# Designing a Minibinder for a Mixed Greasy and Charged Site on a ROK Family Protein

The target is a ROK family protein from Pseudomonas syringae group genomosp. 2, and the chain shown may be one domain of it. The binder is a 63-residue minibinder. Its site on the target poses a mixed chemical problem. Target residues Leu125, Leu128, Ile132, Met149, Phe151 and Ile153 offer a greasy surface, which rewards nonpolar side chains. Charged residues lie close by: Arg121 on one side, Asp126 and Asp129 on another, and Asp6 in a loop near the start of the chain. The target also presents a strand, residues 148 to 153, whose backbone can hydrogen-bond with a strand of the binder. A good binder must cover the grease, pair the charges and keep the strands together.

Every structure and every binding effect described here was computed; none was measured at the bench.

Target sequence: MPLDLDTPLHAHQPLSLNERKLLDILRRRGAITRATVSTEMDLAQKSVHRLIEELISRGLLRSGERVKNGRGQPSPRIELVNEAVYVIGVSINTDSAVVCIADLGCNVLEQVTLRTPPLSRNSTLDSLDQTIESMLQRNGIEAQRVIGMGFAIAGFFFS

Starting binder sequence: MSEKIEVELPDGRKVEVDAEKAILPLMKLAAAWFEEHGESQEVVFKFLNPKKVTLEPVKEEEE

Structure prediction before any mutation:
């Protein structure tokens, strides 16, 4: 691995359909067992094992704690590594811009609204850049963990 | 550190930008892309590998 230690792979690979579905299940349910994944996704255990092991190797999932109540839960639960990666969302409209940061679990860590009068494109982008940098610092997010940025602009911004 | 990031545009062009520490060069590239095409769009930058990024339009599902 040419980059950092630990779990975030700064690669790279898009998520397959099944990978996206599994992440969505984990977002809704929290930590669950491999058997529950097999039932929810209607996948054979071998397919589930491969899917989960690949996501663990990419640092997006981990084998979580065993629930020890009830006398030795036999299998570990699988859970998101929420802090593995982050995404930035930027929406620019005529008079305002909204920036948000979310983690892998889709938890919005912070949302900031800026007023963006139509003075100049560069001034607005400079303000957004400073805002994003401050948001990353406030939330303790290393830039390398940001894996994507959504960027939406209303056409009136450029006219 | 003179870091370059290769950005692949939706039309297949590849552009290098300086991404020393900030997202600003990517936002400028997105703004330039929208200006070139004359319409508002939603785009996503996907940060692949340390030195590779793709810019992808977000398409509405209509079919």
């Amino acid at each position: 691995m040419p980059l950092d230690l630990d779990t975030p792979l700064h690669a790279h690979q898009p998520l397959s359909l099944n990978e996206r579905k599994l992440l969505d299940i984990l977002r809704r349910r929290g930590a669950i067992t491999r058997a529950t994944v097999s039932t929810e996704m209607d996948l054979a255990q071998k397919s589930v094992h491969r899917l989960i092991e690949e996501l663990i190797s990419r640092g997006l999932l981990r084998s979580g704690e065993r629930v020890k109540n009830g006398r030795g839960q036999p299998s570990p639960r699988i859970e998101l590594v929420n802090e593995a990666v982050y995404v930035i969302g930027v929406s620019i409209n005529t008079d305002s811009a909204v920036v948000c940061i979310a983690d892998l679990g889709c938890n919005v860590l912070e949302q900031v609204t800026l007023r963006t009068p139509p003075l100049s494109r560069n001034s607005t982008l400079d303000s957004l850049d400073q805002t994003i940098e401050s948001m990353l610092q406030r939330n303790g997010i290393e830039a390398q963990r940001v894996i994507g940025m959504g960027f939406a602009i209303a056409g009136f911004f450029f006219s | 550190m003179s870091e370059k990031i290769e950005v692949e545009l939706p039309d297949g062009r590849k552009v290098e930008v300086d991404a020393e520490k900030a997202i600003l060069p990517l936002m400028k590239l997105a703004a330039a892309w929208f200006e070139e095409h004359g319409e508002s769009q939603e785009v996503v930058f996907k940060f692949l590998n340390p030195k590779k990024v793709t810019l992808e339009p977000v398409k509405e599902e209509e079919e």

The starting binder lays one helix (helix 1) across the greasy surface and runs strand 3 beside the target's strand. Each trial below is compared with the best design so far, which at first is this starting binder.

## Trial 1: F47Q

What F47Q does, basically, is reduce predicted binding. Phe47 sits in strand 3 of the binder, where its side chain rests against Val146, Ile147 and Gly148 of the target while its backbone pairs with that of Ile147. With glutamine there, the model no longer places residue 47 reliably against the target. A likely reason is that a polar amide is a poor substitute for an aromatic ring on a nonpolar patch. The starting binder remains the best design so far.

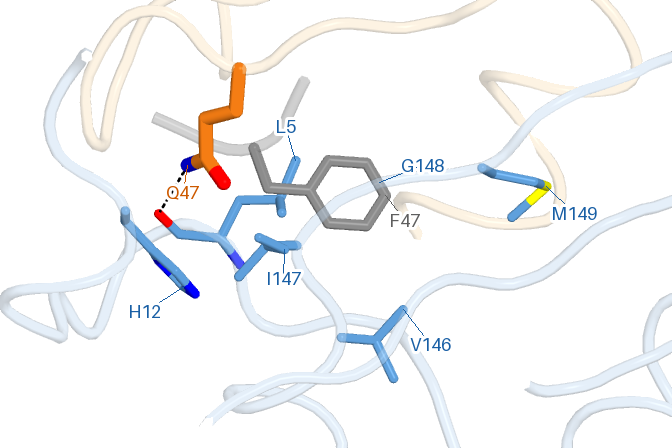
Close-up of F47Q, with the old side chain in gray, the new one in orange and target residues including Val146, Ile147 and Gly148 in blue. The close-ups each come from a single predicted structure, whose polar contacts are dashed; the description keeps to bonds found in a majority of the models.

## Trial 2: E42A

If we introduce E42A, what we will see is tighter binding, according to the prediction. Residue 42 is in strand 3 of the binder, beside the target's Ala152. Both the old glutamate and the new alanine touch Ala152, but the alanine does so without a charge. That may be the benefit, since a small nonpolar neighbor gives a carboxylate nothing to pair with. Elsewhere, the backbone of the binder's Ala22 gains a hydrogen bond with the backbone of the target's Met1. E42A is kept, and the design carrying it becomes the best so far.

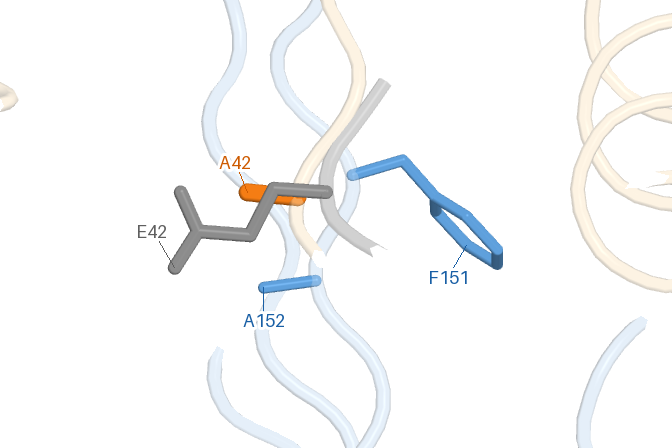
Close-up of E42A beside the target's Phe151 and Ala152.

## Trial 3: A22P, A30G and F34L

Result for A22P, A30G and F34L together. Predicted outcome: a large gain of affinity. All three positions lie in helix 1 of the binder. Before the change, Ala22 bonds through its backbone to the target's Met1 and touches Leu3, Ala30 contacts Phe151, and Phe34 covers Phe151 and Ile153.

Afterward, Pro22 has no lasting contact, Gly30 only grazes Phe151, and Leu34 keeps Ile153 alone. The binder's Ala31 now reaches Phe151, and its Glu3 no longer crowds the like-charged Asp6 of the target. Relief of that repulsion may help, but the direct contacts mostly shrink and do not explain so large a gain. Nor can the credit be divided among the three mutations. All three are carried forward in the new best design so far.

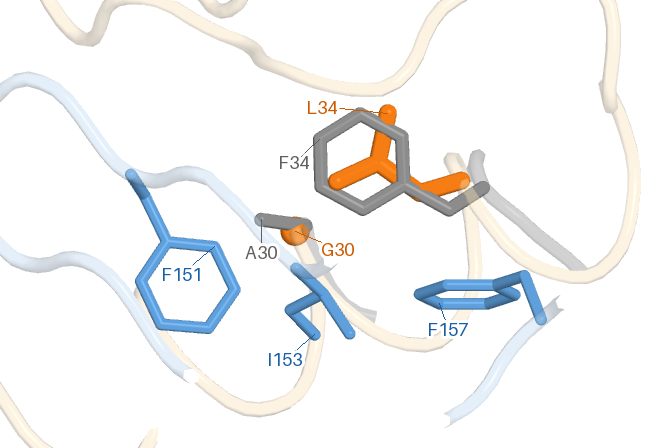
Close-up of F34L and A30G near the target's Phe151, Ile153 and Phe157.

## Trial 4: E35L, A42V and F47P

E35L, A42V and F47P, made together, probably impair binding, and the predicted loss is large. Glu35, in helix 1 of the binder, forms a salt bridge with the target's Arg121. Ala42 and Phe47 are in strand 3, against Ala152 and the Val146 to Gly148 stretch. In the variant, none of the three new residues has a position the model can trust. Leucine cannot pair with Arg121 and proline lacks the aromatic ring of Phe47, so both changes are plausible contributors, but the trial separates none of the three. The best design so far stays as it was.

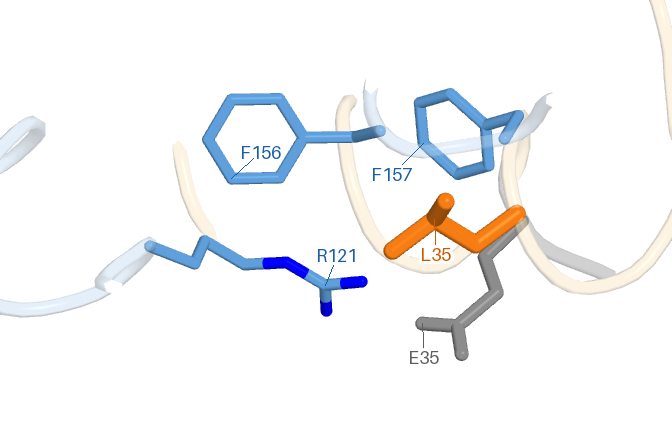
Close-up of E35L, with the variant laid onto the earlier design's pose, near the target's Arg121, Phe156 and Phe157.

## Trial 5: N49P

Bearing the N49P substitution, the binder is predicted to bind the target more strongly. Residue 49 lies in the loop after strand 3 of the binder. As asparagine it touches only the target's His12; as proline it meets Leu5, Asp6, Thr7, Pro8 and His12. New contacts also form at a distance: the binder's Ile5 reaches the target's Leu5, and Pro22 now lies against Leu3 and Leu5. The nonpolar proline ring probably suits this partly greasy loop better than a polar amide does. N49P is kept, giving a new best design so far.

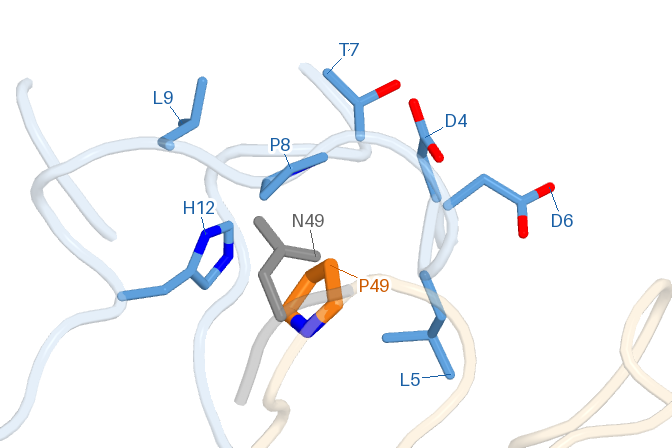
Close-up of N49P among the target's Leu5, Asp6, Thr7, Pro8 and His12.

## Trial 6: I23F

In the I23F variant, the predicted bond with the target is weaker than in the best design so far. Ile23, in helix 1 of the binder, touches Leu3 and Ile132 of the target. Phenylalanine keeps Ile132 and adds Ile88, Leu136 and Val146, but gives up Leu3. The binder's Ile5 and Pro22 also lose their contacts with the target's Leu3 and Leu5. The bulkier ring may gain its new neighbors at the expense of that cluster. The mutation is not kept.

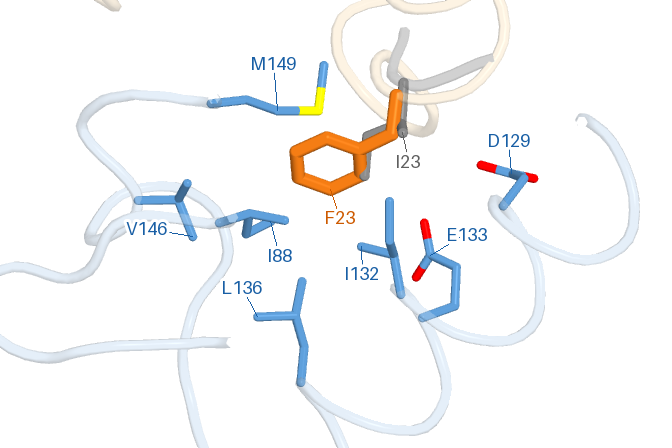
Close-up of I23F near the target's Ile88, Ile132, Leu136 and Val146.

## Trial 7: L26V, Q41D and F45T

What L26V, Q41D and F45T do together, basically, is reduce predicted binding by a large margin. Leu26, in helix 1 of the binder, makes only slight contact with the target's Met149. Gln41, in the loop before strand 3, pairs backbone to backbone with Ile153. Phe45, in strand 3, pairs likewise with Met149 and covers its side chain. The model cannot settle any of the three replacements against the target. Losing the phenylalanine ring over Met149 is a plausible part of the harm, though the three effects are not separated. The best design so far is unchanged.

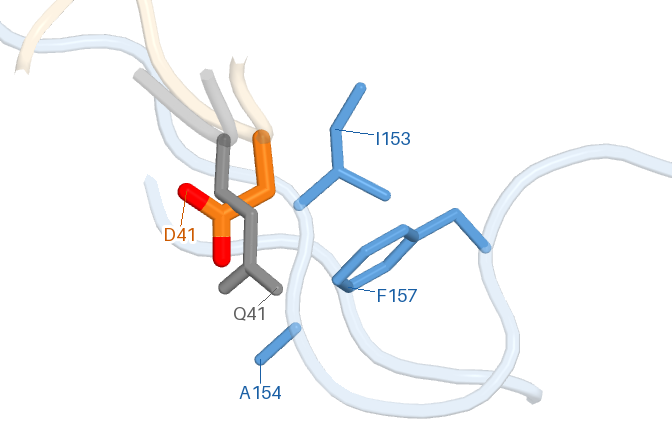
Close-up of Q41D near the target's Ile153, Ala154 and Phe157.

## Trial 8: F47D

If we introduce F47D, what we will see is much looser predicted binding. In the best design so far, Phe47 of the binder covers Leu3, Leu5, Val146, Ile147 and Gly148 of the target. Aspartate keeps only the backbone hydrogen bond with Ile147. The whole pose shifts: the binder's Leu48 moves onto Val146 and Ile147, while Ile5 and Pro22 lose Leu3 and Leu5. A negative charge is probably a poor fit for so nonpolar a patch. Phe47 stays.

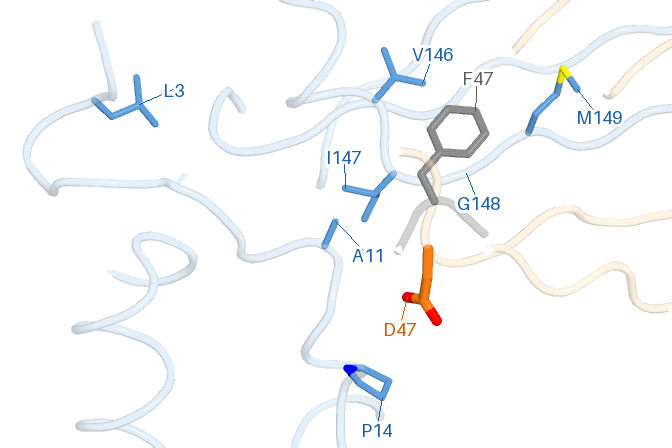
Close-up of F47D near the target's Leu3, Val146, Ile147 and Gly148.

## Trial 9: I23M, K28R and E35F

Result for I23M, K28R and E35F together. Predicted outcome: a large loss of affinity. All three positions are in helix 1 of the binder. Met23 keeps the contacts of Ile23 with Leu3 and Ile132 of the target and adds Met149. Arg28 rests on Leu125, where Lys28 made only light contact with Asn122 and Leu125. Phe35, however, trades the salt bridge between Glu35 and the target's Arg121 for contact with Phe157. That lost charge pairing is the clearest change for the worse, although no single mutation is isolated. None is kept.

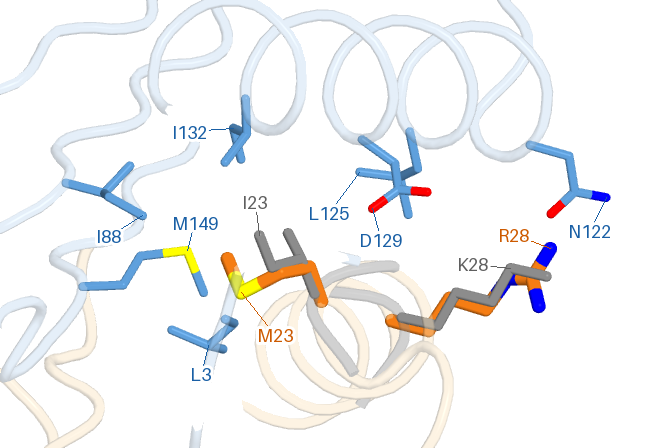
Close-up of I23M and K28R near the target's Leu3, Leu125, Ile132 and Met149.

## Trial 10: L48R

L48R probably makes no real difference to binding, by the model's estimate. Leu48, near the end of strand 3 of the binder, only brushes the target's His12. Arginine brushes His12 and Pro14 just as lightly. A side chain with so little contact probably has little to lose or gain, even when a charge is added. The best design so far keeps its leucine.

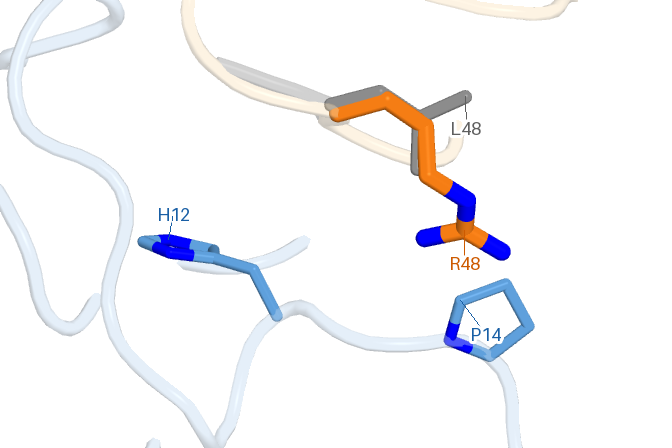
Close-up of L48R near the target's His12 and Pro14.

## Trial 11: I23R, L24Y and E35D

Bearing the I23R, L24Y and E35D substitutions, the binder is predicted to bind the target much less strongly. In helix 1 of the binder, Ile23 touches Leu3 and Ile132 of the target. Leu24 lies on Leu125 and Asp129, with a hydrogen bond from its backbone to Asp129, and Glu35 pairs with Arg121. None of these positions is reliably placed in the variant. A charged arginine is an unlikely match for the nonpolar neighbors of Ile23, but the combination leaves each mutation's share unknown. The best design so far stands.

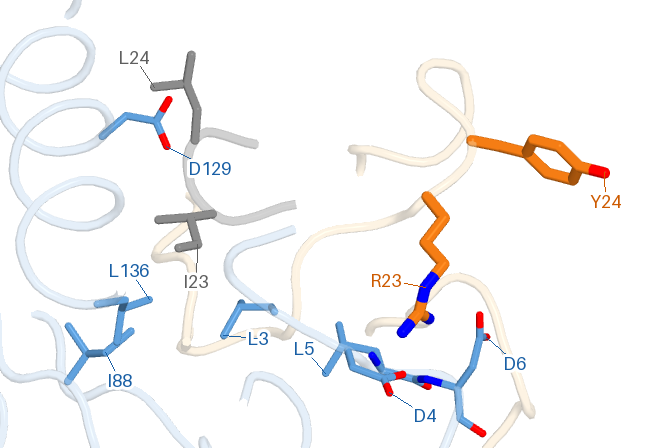
Close-up of L24Y and I23R, with the variant laid onto the earlier design's pose, near the target's Leu3, Leu5 and Asp129.

## Trial 12: A31V

In the A31V variant, the predicted bond with the target is about as strong as in the best design so far. Ala31, in helix 1 of the binder, touches the target's Phe151. Valine also reaches Arg121, Leu125 and Ile153. Meanwhile, the binder's Met27 loses Ile132 and its Leu34 loses Phe151. The larger side chain's gains may simply be offset by these losses. Ala31 is retained.

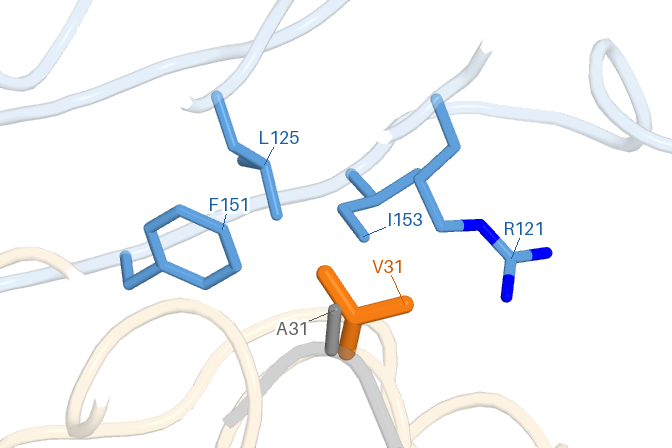
Close-up of A31V near the target's Arg121, Leu125, Phe151 and Ile153.

## Trial 13: A31L

What A31L does, basically, is leave predicted binding about as it was. At the same helix 1 position of the binder, leucine touches Arg121, Phe151, Ile153 and Phe157 of the target, where alanine meets Phe151 alone. Again the binder's Met27 gives up Ile132. As with valine, added contact at position 31 may be balanced by what is lost nearby. The best design so far keeps alanine.

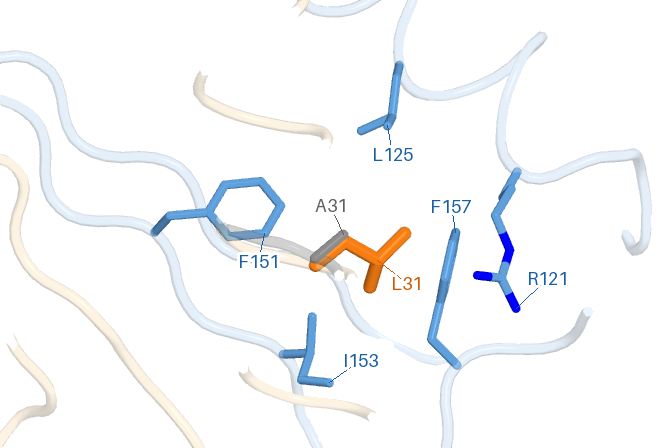
Close-up of A31L near the target's Arg121, Phe151, Ile153 and Phe157.

## Trial 14: L24Y

If we introduce L24Y, what we will see is roughly steady binding, as far as the model can tell. Leu24, in helix 1 of the binder, touches Leu125 and Asp129 of the target. Tyrosine keeps both, adds Asp126 and preserves the backbone hydrogen bond to Asp129, while the binder's Met27 loses Ile132. The ring is probably tolerated because it can still cover Leu125. Tyrosine alone therefore does not account for the large predicted loss when it was combined with I23R and E35D. Leu24 stays.

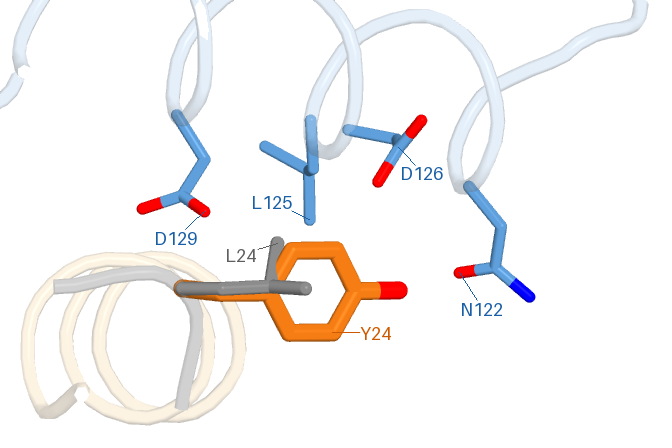
Close-up of L24Y near the target's Leu125, Asp126 and Asp129.

## Trial 15: L24R, A32E and V43M

Result for L24R, A32E and V43M together. Predicted outcome: a large loss of affinity. Arg24, in helix 1 of the binder, finds partners on the target: a hydrogen bond to Asn122, a salt bridge with Asp126 and contact with Leu125. Residue 32, also in helix 1, has no lasting contact before or after. Met43, in strand 3, keeps its backbone pairing with Phe151 but loses the side-chain contact that Val43 makes.

Elsewhere, the binder's Glu35 loses its salt bridge with Arg121, and Met27 loses Asp129 and Ile132. The new charge pairing may not repay those losses, but the trial cannot say which mutation matters most. None is carried forward.

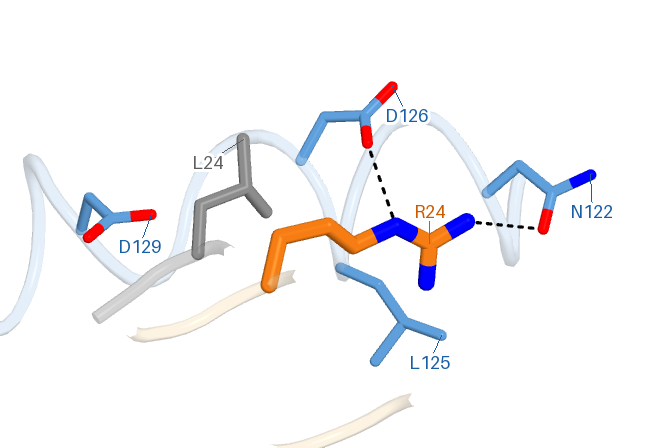
Close-up of L24R near the target's Asn122, Leu125, Asp126 and Asp129.

## Trial 16: F45A

F45A probably impairs binding, according to the model. Phe45, in strand 3 of the binder, pairs with the backbone of the target's Met149 and covers its side chain. Alanine keeps the backbone pairing but not the cover. The binder's Leu34 also loses Phe151, and its Pro50 loses Asp6. Alanine is probably too small to fill the space over Met149. Phe45 is retained.

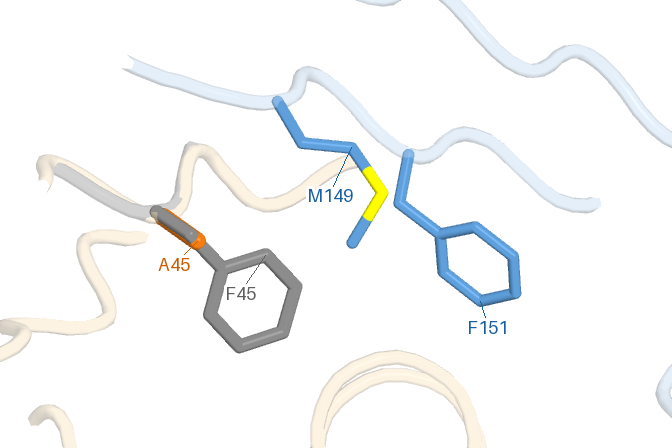
Close-up of F45A near the target's Met149 and Phe151.

## Trial 17: K51Q

Bearing the K51Q substitution, the binder is predicted to bind the target less strongly. Lys51, in the loop after strand 3 of the binder, forms a salt bridge with the target's Asp6 and a backbone hydrogen bond with Leu5. Glutamine holds no lasting contact with the target, and the binder's Ile5 and Pro22 lose Leu3 and Leu5 as well. The likely reason is charge: neutral glutamine cannot replace lysine's salt bridge with an aspartate. Lys51 stays.

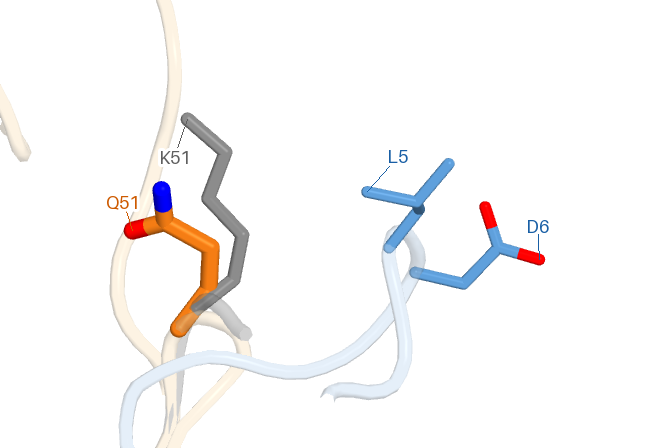
Close-up of K51Q near the target's Leu5 and Asp6.

## Trial 18: V43T

In the V43T variant, the predicted bond with the target is much weaker than in the best design so far. Val43, in the middle of strand 3 of the binder, pairs with the backbone of the target's Phe151 and touches its side chain. With threonine, the model loses its firm placement of residue 43. The two side chains are similar in size, so threonine's added polarity beside an aromatic ring is the likelier problem, though it hardly seems enough to explain so large a drop. Val43 is kept.

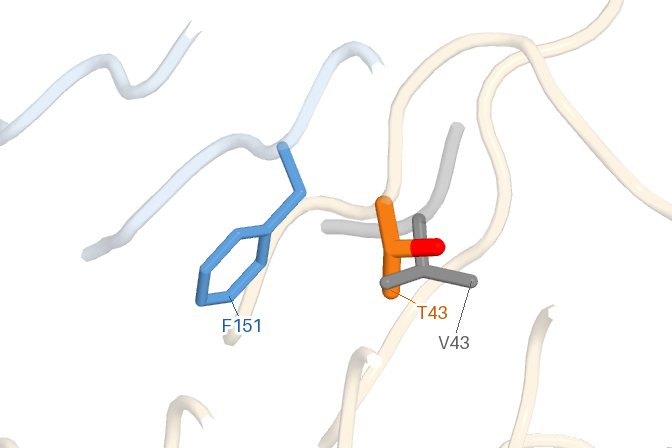
Close-up of V43T near the target's Phe151.

## The best design overall

The overall best is the design reached with N49P. It carries E42A, A22P, A30G, F34L and N49P, and it is predicted to bind far better than the starting binder. Whether it binds in reality is unknown.

Final binder sequence: MSEKIEVELPDGRKVEVDAEKPILPLMKLGAAWLEEHGESQAVVFKFLPPKKVTLEPVKEEEE

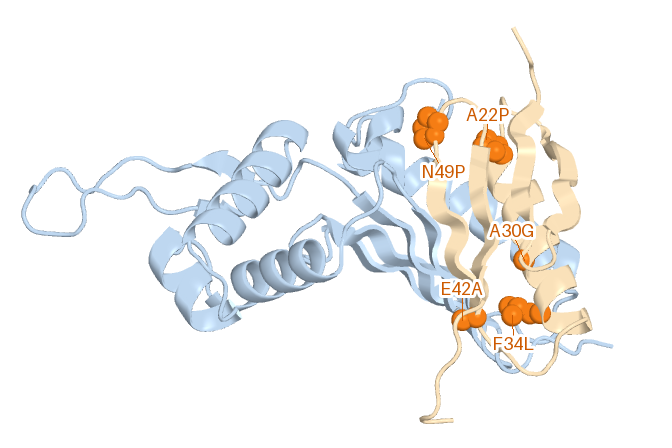
The whole final complex, with the target in pale blue, the binder in pale orange and the side chains that differ from the start as orange spheres.

## What this target wants from a binder

The predictions favor a nonpolar strand 3 in the binder. Position 47 calls for a large aromatic side chain over the target's Val146 to Gly148: glutamine and aspartate each lower predicted binding on their own, and proline appears only in a losing combination. Position 45 also favors phenylalanine, over Met149. Position 43 favors valine beside Phe151, and even threonine is predicted to be costly. At position 42, next to Ala152, small and uncharged alanine is preferred to glutamate.

In helix 1, isoleucine at position 23 is favored over phenylalanine, while methionine and arginine there were tried only in company. Position 24 accepts leucine or tyrosine, and position 31 accepts alanine, valine or leucine, with little predicted difference. Proline 22, glycine 30 and leucine 34 are favored as a set, with their separate shares unknown.

Charge is favored where it has a partner. Lysine at position 51 suits the target's Asp6. Glutamate at position 35 suits Arg121, and every combination that replaced it is predicted to do far worse, though it was never changed alone. Proline at position 49 is favored against the loop from Leu5 to Pro8.

What the predictions advise against is polar or charged side chains on the nonpolar patch at position 47, a shrunken side chain at position 45, and the loss of lysine 51's charge. They also caution that extra contacts, as at positions 23 and 31, need not bring tighter predicted binding when neighboring contacts are lost in exchange.